The target is a KTSC domain-containing protein from a Chlorobiaceae bacterium.

Target sequence (possibly one domain of the protein): MKIYMNFAVDSGIDAYDYGKDWVRVQFKDGEVYEYTNAGTAENIIEGMKTRALLGKDLQAFIDAHAQSLCSRRVG

Starting nanobody, numbered sequentially along the chain: QVQLQESGGGLVQAGDSLRLSCAASGRTSNIFTMGWFRQAPGKEREFVAGIVWSDGSTHYADFVKGRFTISRDNVKNTVYLQMNSLKPEDTAVYYCAATAAVDDSDELDGDQYWGQGTQVTVSS

Co-folded model of the target and the binder:
């Protein structure tokens, strides 16, 4: 897992990882959720990667797309 | 790949100022963000300040309270952390961090890079 820079400071996200068609997000409670292209559209996966790499707006993006996200707890 | 080198740490008295520098070298044409984290003994590493490289926006942790200022030199690919009104609780190893592209492709793929850290010690 890579450290999420968290430029907003009040985000609930601590860390992330990603591959070609998936993203994992670790929240401050220690839970890890995985999002894949099998259940989440490719443009949303890419949007999550972009925001994870920038260190801002990832929480807001997840919240805004909550109904379109299909996550699996992996930790 | 990107190499980060911190400098400017040291031992100072409460109320003093220090200026940290972090120079990036290697594949520096595709930096996304640069910033500073710190880690005190027995604590987890915590965010201090950061810059988004594309628009130059700056971001700070709440505990900074205007005491620290992050700035950059785009030509030198260097970030600075000006630390004023230092307190004993600011004692930590300060790490420079960057997120940058793994290669020159158009693919959005990046990695996270860290310096070795520089010690800042603030005595009362």
């Amino acid at each position: 897992m890579k450290i999420y820079m968290n430029f907003a400071v009040d985000s609930g996200i601590d860390a992330y990882d990603y591959g070609k068609d998936w993203v994992r997000v670790q929240f401050k409670d220690g839970e890890v959720y995985e999002y894949t292209n099998a259940g989440t559209a490719e443009n949303i996966i890419e949007g999550m990667k972009t925001r994870a790499l920038l260190g801002k707006d990832l929480q807001a993006f997840i919240d805004a797309h909550a109904q379109s996200l299909c996550s699996r707890r992996v930790g | 790949q990107v190499q980060l080198q911190e400098s400017g740490g040291g031992l100072v008295q409460a109320g003093d100022s220090l200026r940290l520098s972090c120079a990036a070298s290697g594949r520096t044409s595709n930096i996304f963000t640069m910033g500073w984290f710190r880690q005190a003994p027995g604590k987890e590493r915590e965010f201090v300040a950061g810059i988004v490289w594309s628009d130059g926006s700056t971001h700070y942790a709440d505990f900074v309270k205007g005491r620290f200022t992050i700035s950059r030199d785009n030509v030198k690919n260097t970030v600075y952390l000006q630390m004023n009104s230092l307190k004993p609780e600011d004692t930590a190893v300060y790490y420079c961090a960057a997120t940058a592209a793994v290669d020159d492709s158009d693919e959005l793929d990046g990695d996270q890079y860290w310096g070795q850290g520089t010690q800042v010690t603030v005595s009362s």

All structures and binding changes described here are computed predictions, not experimental observations.

What does H59W/L108Y do to the starting nanobody, our first baseline?

Result: The mutant ranks worse and is dropped. In the baseline, binder H59 rests against target F7, and binder L108 against target T50 and L53. The larger rings may fit poorly, but the mutant cannot be placed reliably, so its contacts are unknown.

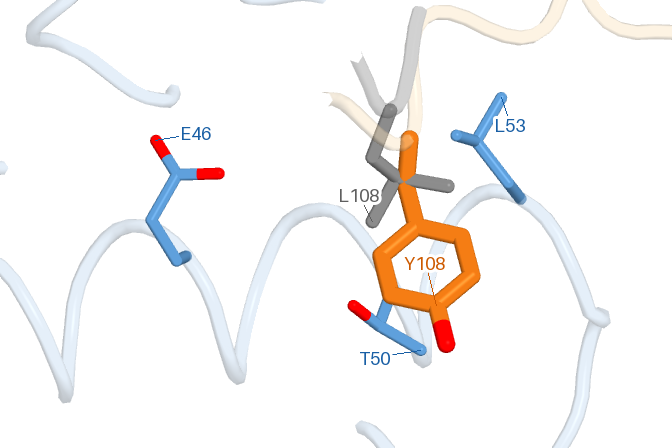
L108Y overlaid on the baseline pose near target E46, T50 and L53, with the old side chain gray, the new one orange and target residues blue. Dashes in these pictures mark polar contacts in a single prediction; the description keeps to bonds found in a majority of the models.

How does T99N/L108P, in the binder's CDR3 loop, compare?

Result: The pair is predicted to boost binding and enters the baseline. Binder N99 keeps threonine's contact with target L53, adding hydrogen bonds to that residue's backbone and to target Y16, as suits an amide. Binder P108 trades leucine's packing for a backbone hydrogen bond to target K2, and binder T33 gains a bond to the target L53 backbone. The added bonds may explain the gain, though neither mutation is tested alone.

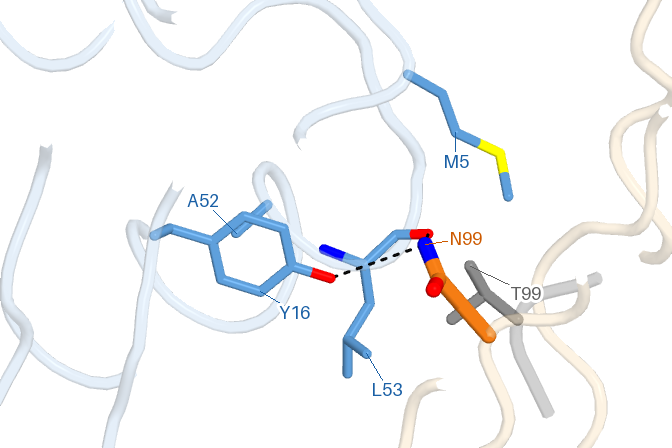
T99N beside target M5, Y16, A52 and L53.

What happens with T33N in CDR1?

Result: It scores below the baseline and is set aside. Binder T33 touches target F7 and L54 and bonds to the L53 backbone; N33 touches target M5 and F7 and bonds to the backbones of both L53 and L54. However, binder N99 loses its bond to target L53, and binder D111 gives way to G110 at target Y18. These shifts may outweigh the extra bond in this baseline.

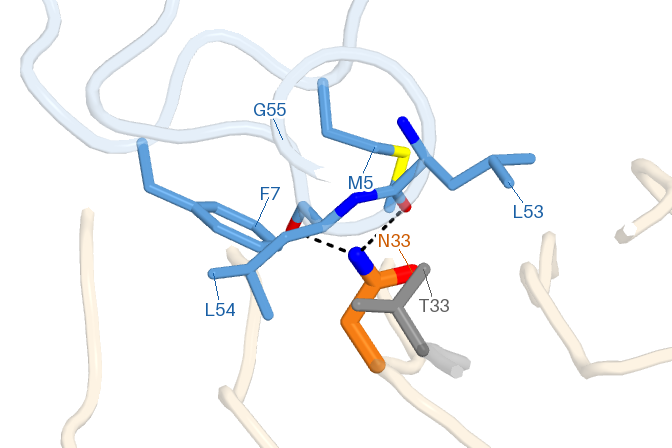
T33N among target M5, F7, L53 and L54.

How does the binder respond to F32W/D104A?

Result: It ranks about the same, so the baseline stands. Binder W32 adds target T50 to phenylalanine's contacts with L53 and L54, while binder A104 gives up a faint contact with target K20. The broader ring brings no evident advantage in this pairing.

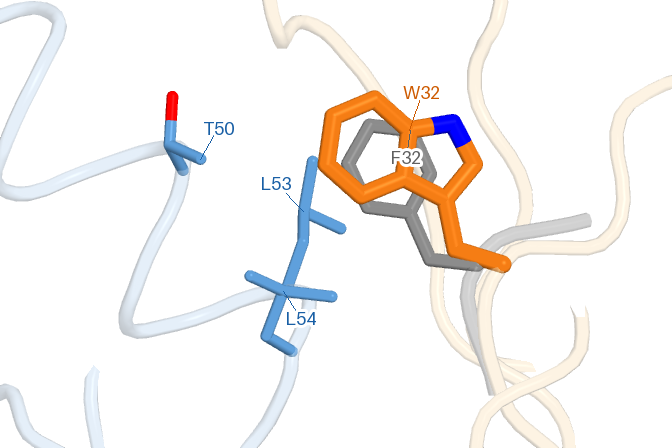
F32W next to target T50, L53 and L54.

What would you expect from S57Q/Q112V?

Result: By the model, this mutant is far less likely to bind, and it is discarded. In the baseline, binder S57 only grazes target K56, whereas binder Q112 lies against target K2 and hydrogen-bonds to the I3 backbone. Valine's side chain cannot form such a bond, which is a plausible cause, but two mutations and no trustworthy pose leave this uncertain.

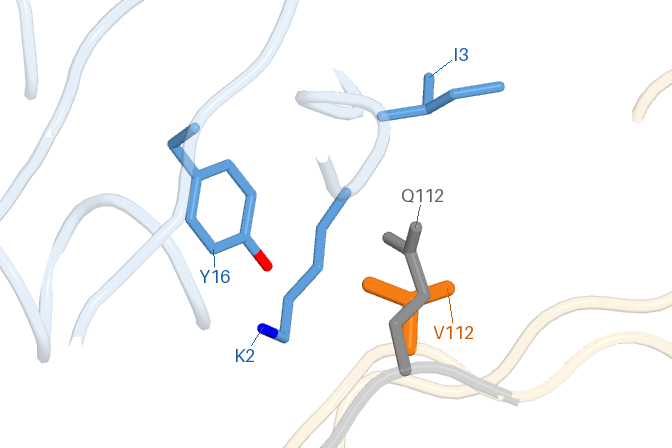
Q112V overlaid on the baseline pose near target K2, I3 and Y16.

Where does F32I/E107V land?

Result: It scores above the baseline and replaces it. Binder I32 touches target L53 and L54, as phenylalanine does, and binder V52 gains contact with target L54. Binder position 107 has no stable contact before or after. A compact aliphatic group may suit the leucines, or removing a charge may help; the contacts do not settle it.

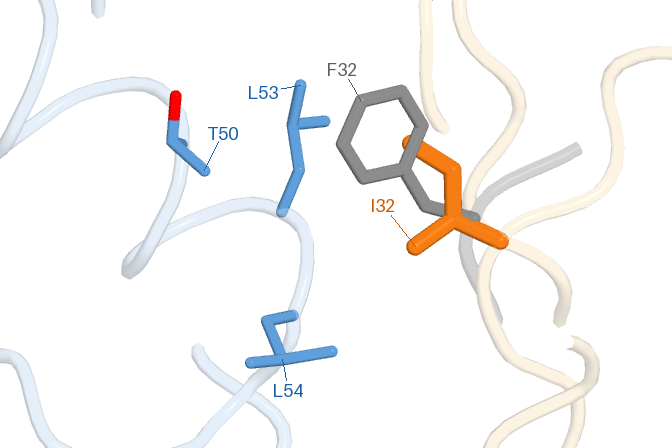
F32I beside target T50, L53 and L54.

What is the effect of A97M/S105Q?

Result: The predicted effect is negative, and neither mutation is kept. Binder M97 packs against target M5, which alanine scarcely reaches, while binder position 105 stays off the target. The contacts do not explain the decline.

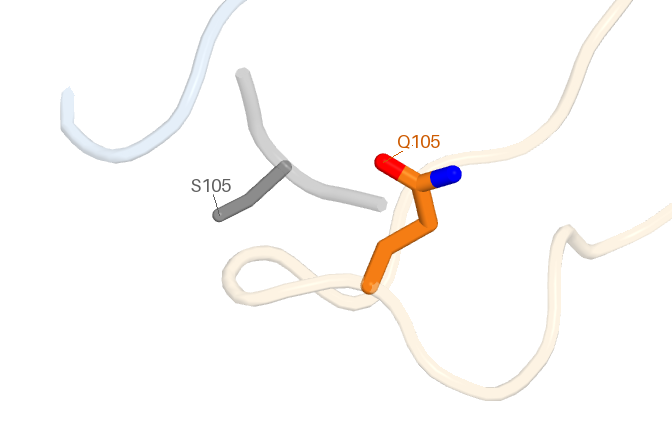
S105Q, with the baseline overlaid on the mutant's pose and no target residue close enough to draw.

How does T33S/I51L/S105G fare?

Result: It scores roughly level with the baseline, which stays. Binder S33 preserves threonine's contacts and hydrogen bond, suggesting that the methyl group is dispensable. Binder L51, like isoleucine, only brushes target F7, and binder G105 comes just within reach of target G19 and K20.

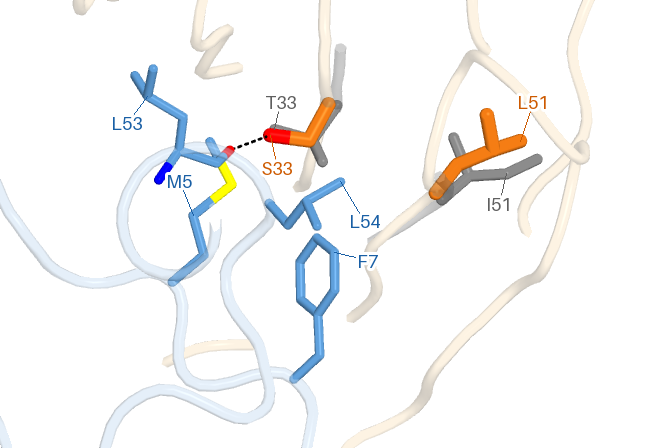
T33S/I51L near target M5, F7, L53 and L54.

What follows from removing a side chain with D109G?

Result: Predicted binding is essentially unchanged, and the binder keeps D109. Faint contacts with target K2 and D17 give way to an equally faint one with Y18, so the aspartate seems to contribute little in this baseline.

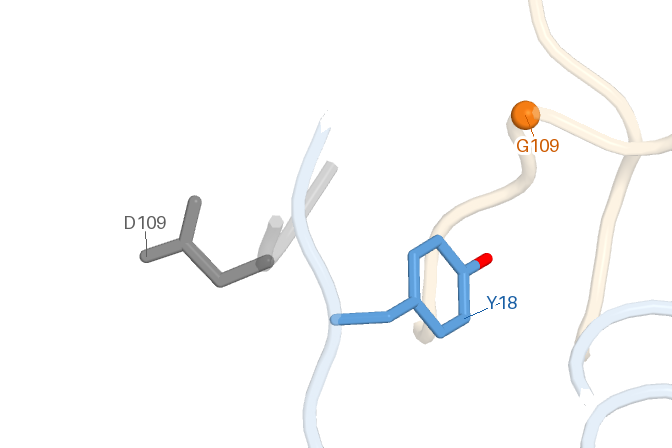
D109G near target Y18, with the baseline overlaid on the mutant's pose.

What about introducing a charge into CDR2 with S57D?

Result: The predicted effect is neutral, and the mutation is not adopted. Binder D57 forms a salt bridge with target K56, which serine hardly contacts. The cost of stripping water from the charges may cancel their attraction.

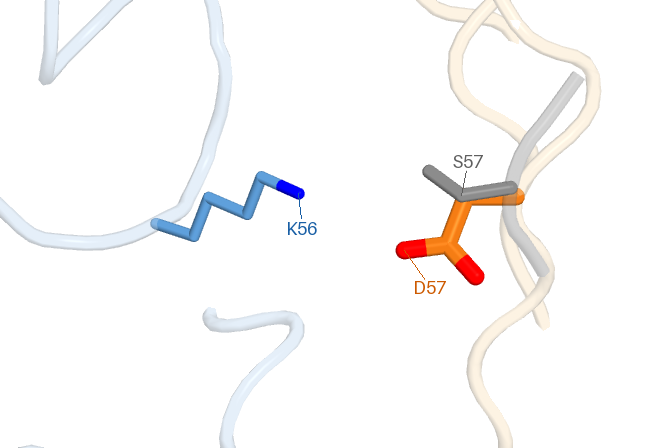
S57D beside target K56.

And an aromatic ring at the same position, S57Y?

Result: This is predicted to diminish binding, so serine remains. Binder Y57 turns the marginal contact with target K56 into packing. The site may accommodate small side chains more easily than bulky ones, although the contacts show no clear penalty.

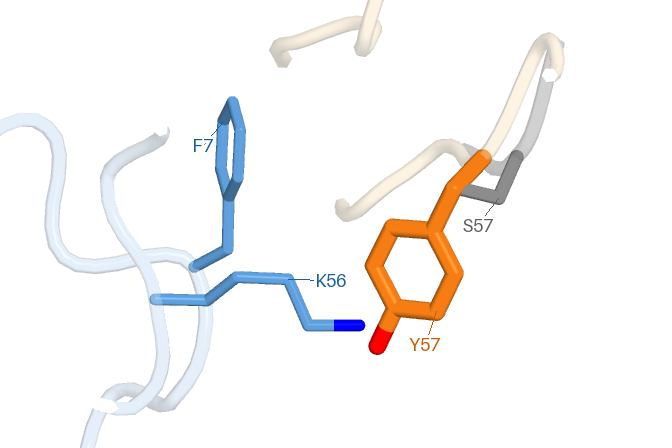
S57Y near target F7 and K56.

What does one added methyl group, G50A, do?

Result: The mutant ranks worse, and glycine stays. Binder G50 just skims target F7, while A50 presses against M5 and F7. Binder T33 also gains contact with target M5 and a bond to the L54 backbone. These additions do not account for the drop; perhaps the site needs glycine's small size or backbone freedom.

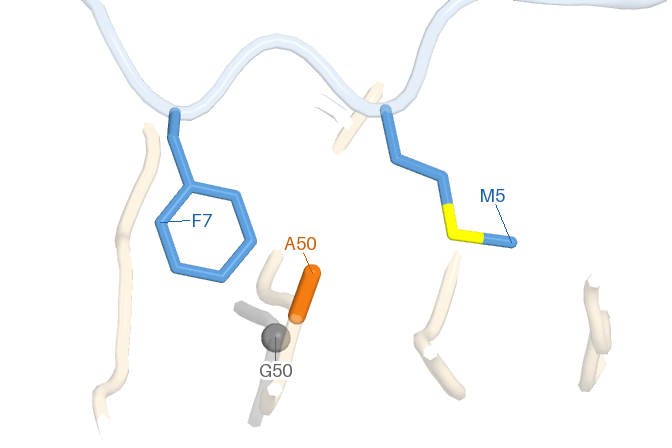
G50A next to target M5 and F7.

How does M34T in CDR1 compare?

Result: This mutant is more likely to bind, by the model, and becomes the baseline. Binder M34 grazes target F7, and T34 grazes M5 and F7. So small a difference suggests an indirect effect, possibly on how the loop sits.

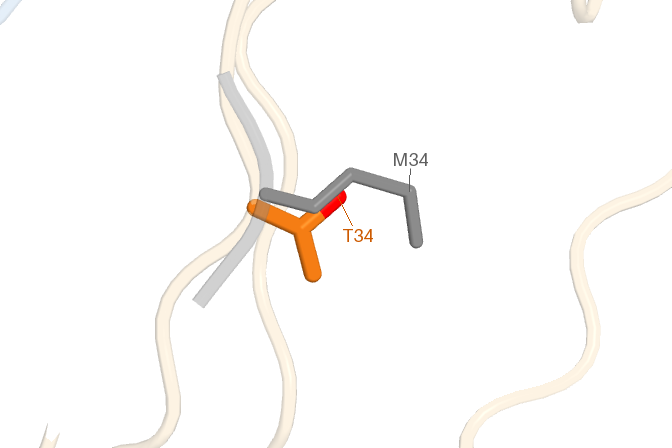
M34T, with no target residue close enough to draw.

What if T33N/T34M pairs asparagine with the restored methionine?

Result: The ranking hardly moves, and the baseline holds. Binder N33 again adds contact with target M5 and a bond to the L54 backbone, while binder M34 barely reaches the target. Binder V107 and P108 gain contact with target E46, but binder N99 lets go of target L53 and binder D111 loses its bond to target Y18. Gains and losses appear to balance.

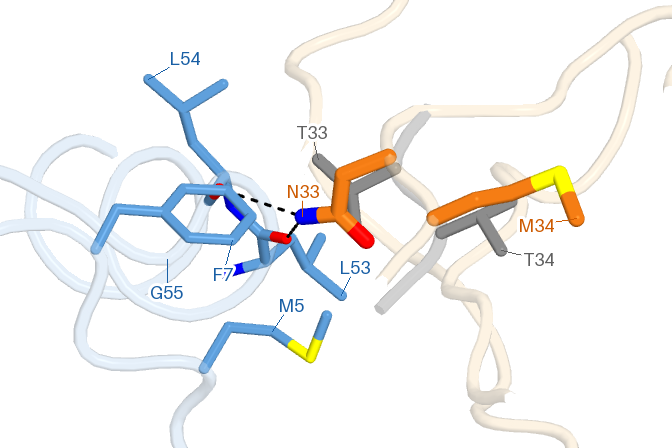
T33N/T34M among target M5, F7, L53 and L54.

And T33N alone, with T34 left in place?

Result: It scores on a par with the baseline and is not carried forward. Binder N33 makes the same contacts as in the previous mutant, binder N99 stops packing against target L53, and the bond to target Y18 passes from binder D111 to D109. Once more, asparagine's gain seems to come at a neighbour's expense.

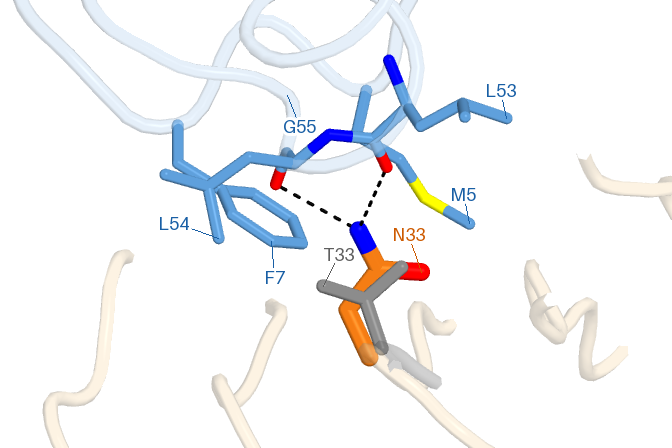
T33N beside target M5, F7, L53 and L54.

What comes of G50Y/P108T/D111E?

Result: The mutant ranks far worse and is dropped. Binder Y50 reaches target M5, N6 and G55 and bonds to the L54 and G55 backbones, but binder T33 and V52 lose target F7. Binder T108 replaces proline's faint contacts with a bond to target E46 and packing against K49, while binder E111 loses aspartate's bond to target Y18. Crowding at binder position 50 would agree with G50A, though the three mutations cannot be separated here.

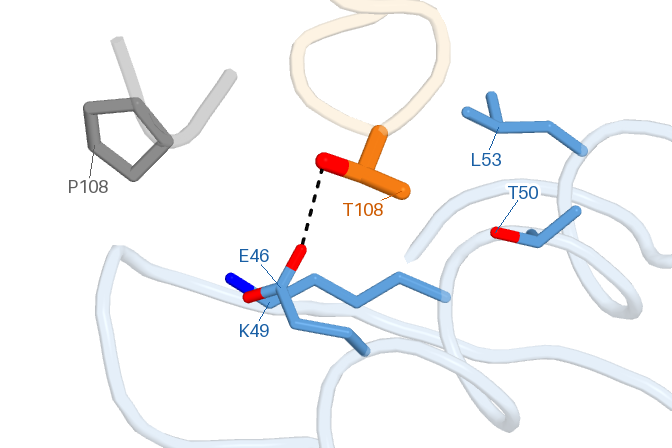
P108T near target E46, K49, T50 and L53, with the baseline overlaid on the mutant's pose.

How does T33N/V52I/D111E fare?

Result: The predicted effect is positive, and all three mutations are kept. Binder N33 bonds to the backbones of target L53 and L54, and the larger binder I52 adds target K56 to valine's contacts with F7 and L54. Binder F47 gains target V9, and binder V107 and P108 gain target E46. Meanwhile, binder E111 leaves target Y18, and binder I32 and N99 no longer pack against target L53. Since T33N alone is neutral on this baseline, the benefit probably involves the other mutations or their combination.

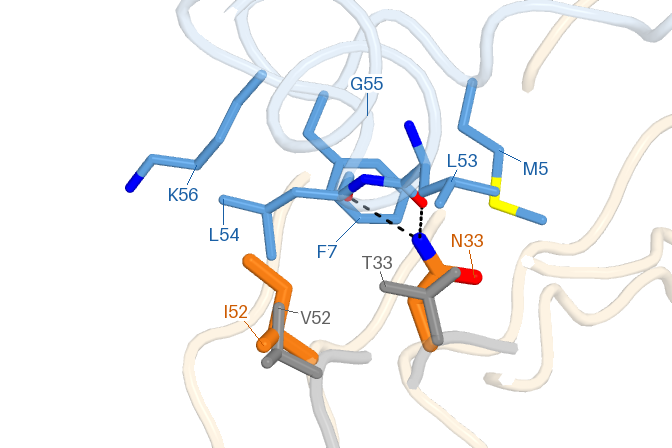
T33N/V52I among target M5, F7, L53, L54 and K56.

That mutant is the best design overall, carrying F32I/T33N/M34T/V52I/T99N/E107V/L108P/D111E. It ranks far better than the starting nanobody, and its interface is predicted with moderate confidence.

Final sequence: QVQLQESGGGLVQAGDSLRLSCAASGRTSNIINTGWFRQAPGKEREFVAGIIWSDGSTHYADFVKGRFTISRDNVKNTVYLQMNSLKPEDTAVYYCAANAAVDDSDVPDGEQYWGQGTQVTVSS

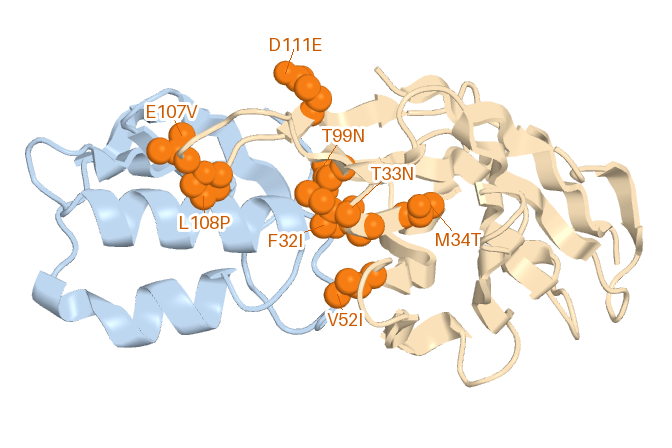
The final complex, with the target pale blue, the binder pale orange and side chains that differ from the start as orange spheres.

The predictions favor a binder that covers the target's hydrophobic residues and hydrogen-bonds to the backbone beside them. Binder aromatics F37, F47, H59 and W114 cover target I3, M5, F7 and V9, while the branched aliphatics I32 and I52 meet target L54. Binder amides N33 and N99 engage the backbone around target L53 and L54, although N33 appears in an improvement only alongside other mutations. In CDR3, the amide of Q112 bonds to the target I3 backbone, nonpolar V107 and P108 lie against the target helix at E46, and binder D109 and G110 bond to target Y18.

On the binder, the predictions also favor threonine over methionine at 34, glycine at 50 and a small residue at 57. They argue against filling those last two sites with larger groups and, less certainly because the mutations come in pairs, against replacing Q112 or adding bulk at 59, 97 and 108.